Designing a minibinder for a semialdehyde dehydrogenase NAD-binding domain

The target is a semialdehyde dehydrogenase NAD-binding domain-containing protein from Bacillota.

Target sequence: MSKTLNIAVVGATGRVGSTFIEVLQERKFPINNIYFFASAKSAGKKIEFAGKEYEVEELTENSFDRDLDLALFFSRRFHK

The starting binder has 71 residues: SLIREIARLTLELAPLVKRRLEQGERVRVELSDGAPPYNTRGVRGVIAIDEDESPETIIALLRARIAELEQ

Predicted starting complex, target first:
């Protein structure tokens, strides 16, 4: 049986990303660590998740240099 | 709403991906052509949704991928 997940949510402040975060909380999905990433325009914003406050980090080339099981991208423009 | 359906299907997909990762697999579900802009090779599981696709198309692709991973 799977335990908990280390998850990164990219596009955390966008339409789909913010909705996904709501669904995660509603379902009480078993998460160990969660990280929120967005563009520079949205970085520094705060997200409340499961009774804790998280700061949205700017997505950089080093964002995935942490212990992650799953990265989720909700974005319109991460192309070429 | 369709956006909430996308979110629910993504959450349904996540434990299926986790199961494959626990078996030593690498899993990438990149719907349409929206490859991430940064190298994610250190992350074994990736789900990428291109919001420029219609919600109906995204839902269909998610459902197909869920069915594939359940095999």
């Amino acid at each position: 049986m799977s335990k908990t997940l280390n998850i990164a949510v990219v596009g955390a402040t966008g339409r789909v990303g913010s909705t996904f975060i709501e669904v995660l909380q509603e379902r009480k999905f078993p998460i160990n660590n969660i990280y929120f990433f967005a563009s520079a325009k949205s970085a520094g914003k705060k997200i409340e998740f499961a009774g804790k406050e998280y700061e949205v980090e700017e997505l950089t080339e080093n964002s995935f240099d942490r212990d992650l099981d799953l990265a989720l991208f909700f974005s319109r423009r991460f192309h070429k | 709403s369709l956006i909430r359906e996308i979110a629910r299907l993504t959450l349904e997909l996540a434990p299926l991906v986790k199961r494959r990762l626990e078996q030593g697999e690498r899993v990438r579900v990149e719907l349409s052509d929206g490859a991430p802009p940064y190298n994610t090779r250190g992350v074994r599981g990736v789900i990428a949704i291109d919001e420029d696709e219609s919600p109906e198309t995204i839902i269909a692709l998610l459902r197909a991928r869920i069915a594939e991973l359940e095999q």

The site combines a target helix bearing V16, T19, F20 and V23, a strand running from L70 to S75, and nearby loops. The binder lays its first helix against that helix and pairs its second strand with that strand. All structures and changes in binding are computed predictions, and none is confirmed by measurement. Edits are always to the binder, and each design is compared with the parent, the best design so far.

1. Problem: What do N39D, G42N and D50N do to the starting binder? Solution: Together they are predicted to boost binding, and this design becomes the parent. Loop residue N42 hydrogen-bonds to the backbone of target F64, where glycine had no steady contact, while D39 only grazes F64, as before. N50, in the strand, extends its light contacts from target S75 and R76 to R77 and F78. The new hydrogen bond may help, but no edit is tested alone.

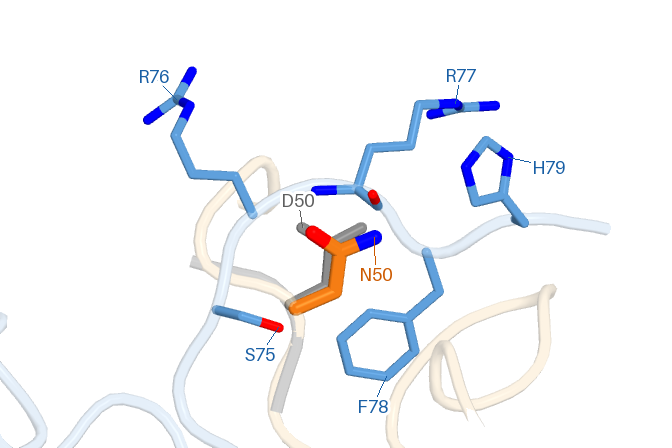
D50N beside target S75, R76, R77, F78 and H79, with the old side chain gray, the new one orange and target residues blue. Only one of the repeated predictions is pictured each time, with dashes for its possible hydrogen bonds; the text counts only contacts that most of the models share.

2. Problem: How does P15S, in the first helix, fare? Solution: It is predicted to be advantageous and is carried forward. Proline rested against target F29, which serine only brushes, so the contacts do not explain the gain. Serine restores a backbone NH and may suit the helix better.

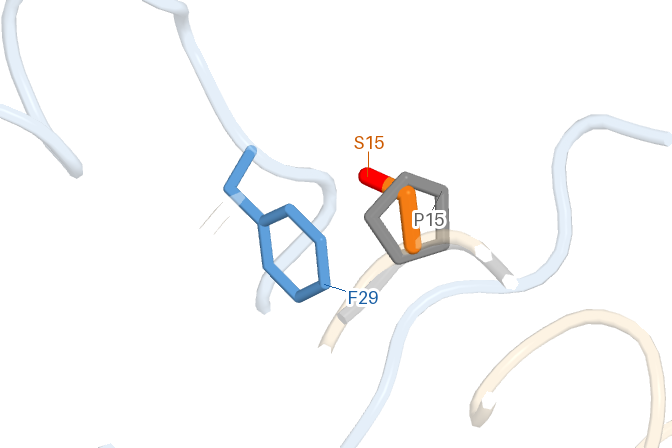
P15S near target F29.

3. Problem: What follows from S15P with I49Y? Solution: The pair is predicted to be severely damaging, so the parent stays. Proline regains target F29 but undoes the previous improvement. In the strand, Y49 keeps target F74 and reaches V16, yet loses isoleucine's backbone hydrogen bond to S75. The large ring may disturb the strand pairing, adding to the cost of proline.

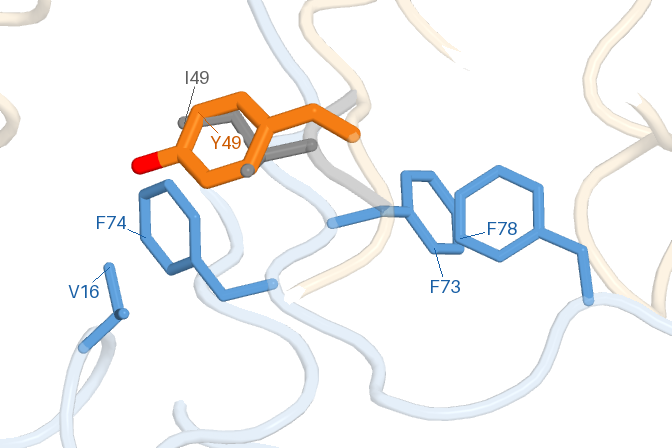
I49Y among target V16, F73, F74 and F78.

4. Problem: What happens with L11M, A14S and P36E? Solution: These are predicted to be tolerated, without displacing the parent. In the helix, M11 keeps target V23, R27 and F29 but loses F20, and S14 meets F29 as alanine did. Loop residue E36 gives up proline's contact with target F73. Neither lost contact appears essential here.

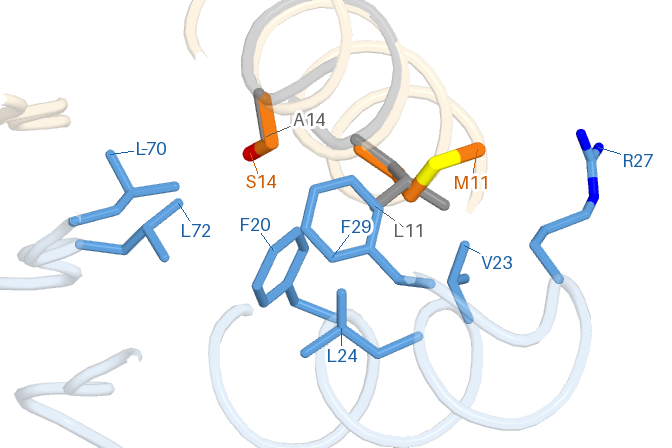
L11M and A14S with target F20, V23, L24, R27, F29, L70 and L72.

5. Problem: How do R8Y, A35V and G45S compare with the parent? Solution: Their predicted effect is neutral, and they are not kept. Helix residue Y8 replaces a positive charge near target R27, lies against V23 and R27, and hydrogen-bonds to E26. Loop residue V35 gains faint contacts with target F73, S75 and F78, while S45 preserves the strand's backbone bonds to D69 and A71. The extra contacts bring no net benefit.

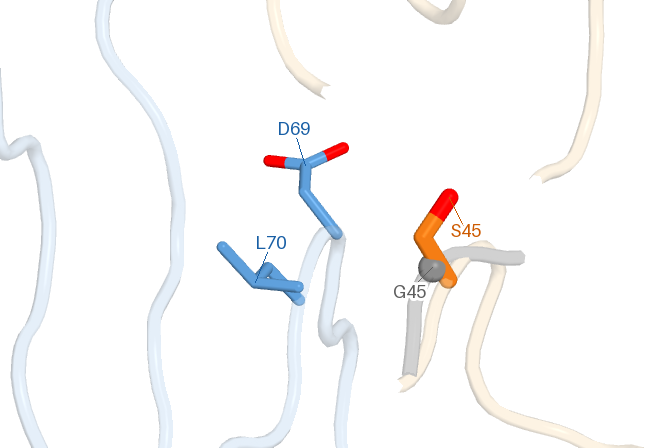
G45S beside target D69 and L70.

6. Problem: What is the effect of P36G, R44E and I49L? Solution: The set is predicted to be harmless, and the parent stands. G36 loses target F73, which binder A35 picks up. Position 44 only skims target D69 with either charge. L49 retains target F74 but drops the backbone bond to S75, so losing that bond is probably not enough to explain design 3.

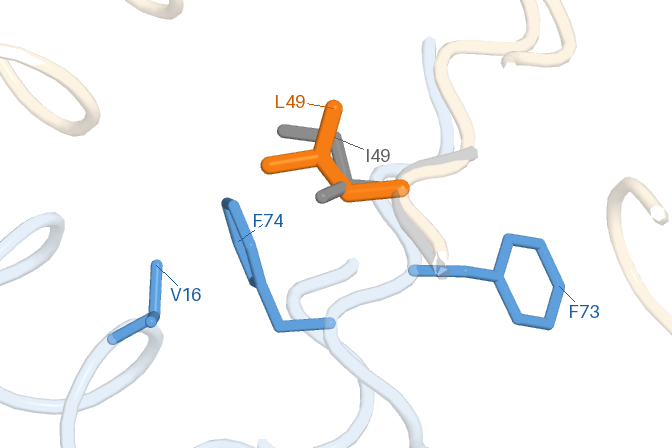
I49L with target V16, F73 and F74.

7. Problem: What comes of A7L, K18S and D39A? Solution: They are predicted to destabilize the complex greatly and are discarded. L7 meets the same target T19, F20 and V23 as alanine, but binder I3 loses V16 and T19, suggesting that the extra bulk shifts the helix. S18 forfeits lysine's hydrogen bond to the target K3 backbone and most of its contact with L5 and P30. A39 gains contact with target F64 and F73. Either helix edit could account for the loss.

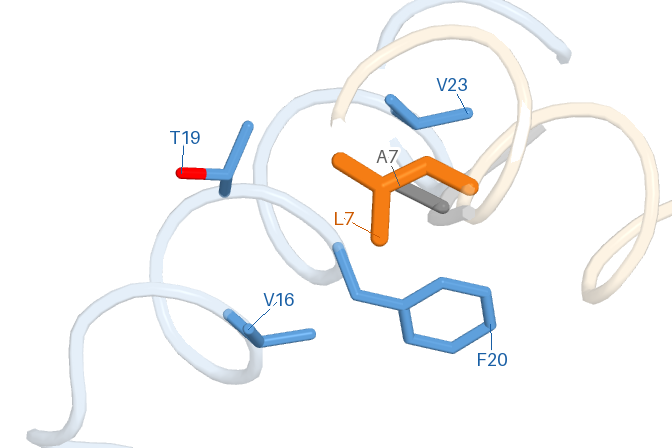
A7L facing target V16, T19, F20 and V23.

8. Problem: What does R8L do alone? Solution: This edit is predicted to stabilize the complex and joins the parent. Arginine sat near the like charge of target R27, whereas leucine settles against nonpolar V23. Less repulsion and a good hydrophobic fit are plausible reasons, although binder R4 now approaches R27. Tyrosine offered similar features without a gain, so shape or its companion edits may have mattered.

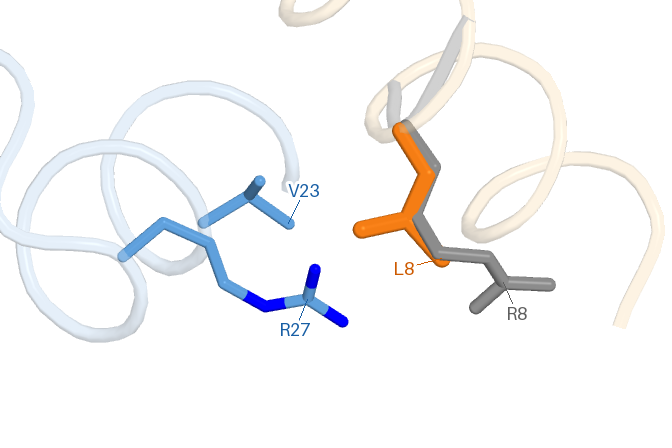
R8L near target V23 and R27.

9. Problem: How does the binder respond to S32G and I49V? Solution: The pair is predicted to be helpful, giving a new parent. Loop position 32 has no steady target contact before or after. V49 keeps target F74 and both backbone bonds, to F73 and S75. Binder P36 gains target F78, and P37 trades F73 for H79. Glycine may let the loop resettle, or valine may fit the strand better; the two are not separated.

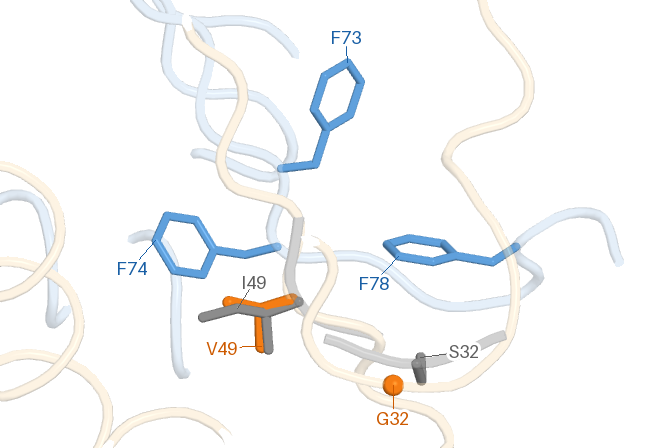
I49V and S32G with target F73, F74 and F78.

10. Problem: Does R44Y change anything? Solution: Binding is predicted to be essentially unchanged, so the parent is retained. Tyrosine, like arginine and glutamate, makes only glancing contact with target D69. This loop side chain seems to contribute little.

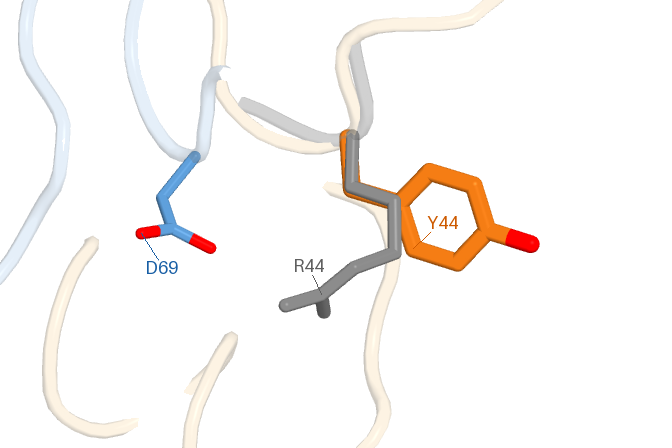
R44Y near target D69.

11. Problem: What results from L8A, G45L and V46I? Solution: The combination is predicted to diminish binding sharply and is dropped. A8 loses leucine's close contact with target V23. In the strand, L45 keeps its backbone bonds and adds target L70, while I46 meets F73 as valine did. Lost helix contact or crowding at position 45, where the smaller serine was tolerated, could be responsible.

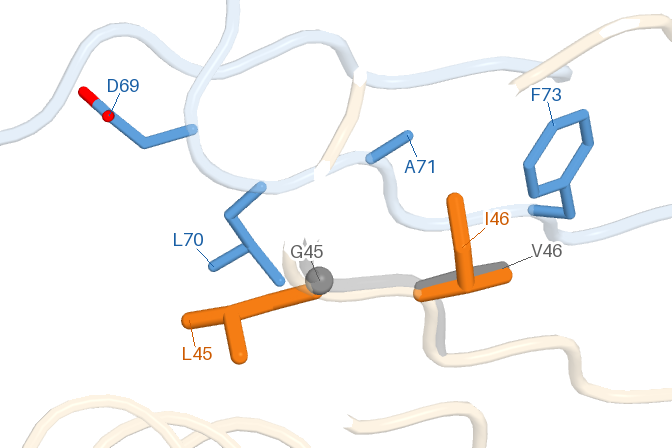
G45L and V46I beside target D69, L70, A71 and F73.

12. Problem: Where do I3M and E51D lead? Solution: They are predicted to be harmful, leaving the parent in place. Helix residue M3 keeps target R15 but loses V16 and T19. The shorter D51, just past the strand, loses target F74 and the backbone bond to S75. Both thin the contacts around target V16 and F74, so either may contribute.

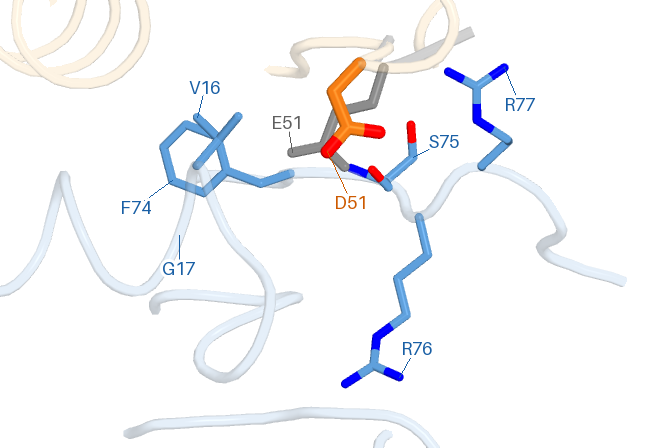
E51D with target V16, G17, F74, S75, R76 and R77.

13. Problem: What about G34E with I47F? Solution: A steep fall in binding is predicted, and neither edit is kept. F47 retains isoleucine's contacts with target L70 and L72 and its backbone bonds to A71 and F73. Loop residue E34 loses light contacts with target H79 and K80, and binder A35 loses its backbone bond to H79. These changes hardly explain so large a fall; a crowded ring or a loop that needs glycine might.

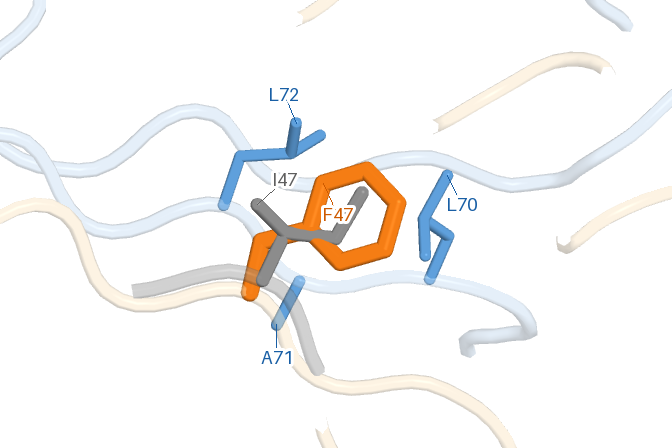
I47F against target L70, A71 and L72.

14. Problem: How do L11R, K18M and V43H perform? Solution: They are predicted to be very harmful, and the parent remains. R11 loses target F20 and, despite a salt bridge to E26, brings charge into a largely nonpolar patch beside R27. Methionine lost F20 harmlessly, making charge the likelier problem at this position. M18 swaps its hydrogen bond to target K3 for more hydrophobic contacts, and loop residue H43 loses target L68 and L70. The cost cannot be assigned to one edit.

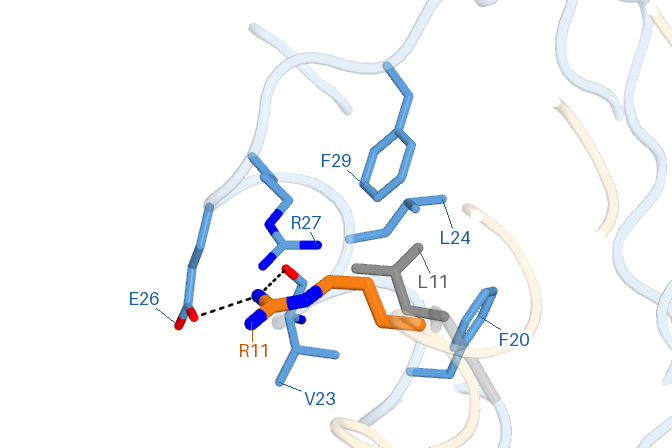
L11R among target F20, V23, L24, E26, R27 and F29.

15. Problem: What does P37K do in the loop? Solution: It is predicted to be tolerated but is not adopted. Lysine rests against target H79 just as proline did, suggesting that the ring is dispensable. Binder P36 loses target F78 without evident cost.

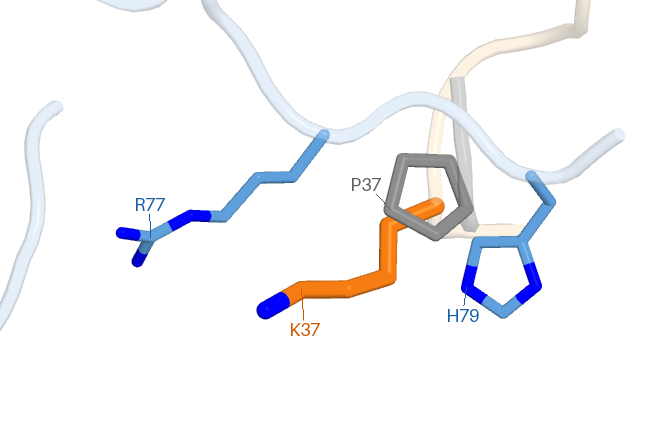
P37K near target R77 and H79.

16. Problem: What is the outcome of V43F? Solution: The edit is predicted to diminish binding, so valine stays. Phenylalanine keeps target F64 and L68 but exchanges L70 for A71, and binder T40 loses F64. Histidine here also lost L70, which suggests that a ring fits this hydrophobic pocket less well than compact valine.

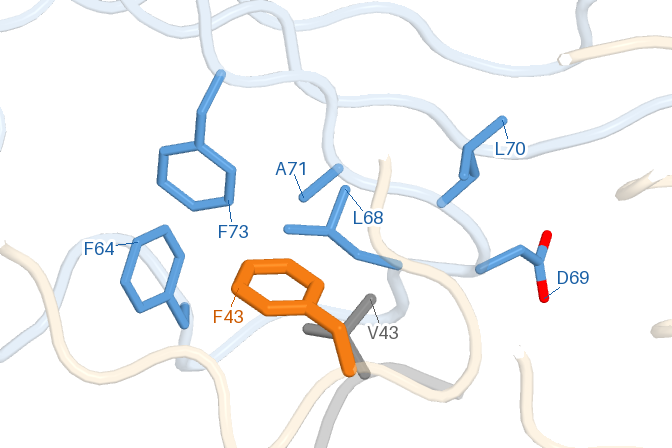
V43F with target F64, L68, D69, L70, A71 and F73.

The best overall is design 9, carrying R8L, P15S, S32G, N39D, G42N, I49V and D50N. It is predicted to bind far better than the starting binder, and its interface is modelled with confidence.

Final sequence: SLIREIALLTLELASLVKRRLEQGERVRVELGDGAPPYDTRNVRGVIAVNEDESPETIIALLRARIAELEQ

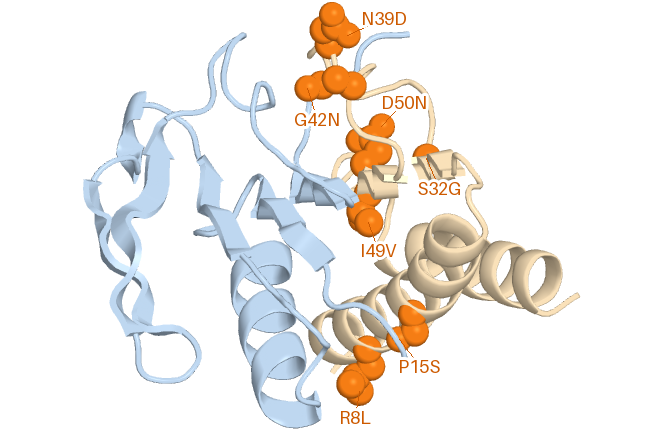
The final complex, with the target pale blue, the binder pale orange and side chains that differ from the start as orange spheres.

Against this target, the predictions favor a helix with a nonpolar face: binder I3, a small A7, L8 and L11 cover target V16, T19, F20, V23 and F29. Serine is preferred to proline at binder position 15, and K18 reaches the target K3 backbone.

They also favor a strand at binder positions 45 to 49, paired with target D69 to S75, with a small residue at 45 and branched aliphatic side chains at 47 and 49. In the flanking loops, binder V43 fits among target F64, L68 and L70, N42 bonds to the F64 backbone, and E51 reaches F74 and S75. Binder positions 36, 37 and 44 appear permissive.

The predictions argue against arginine at binder position 8, near target R27, and phenylalanine at 43. With less certainty, because these edits came in groups, they also disfavor charge at 11, replacing G34 or K18, shortening E51, and added bulk at 7, 45, 47 or 49.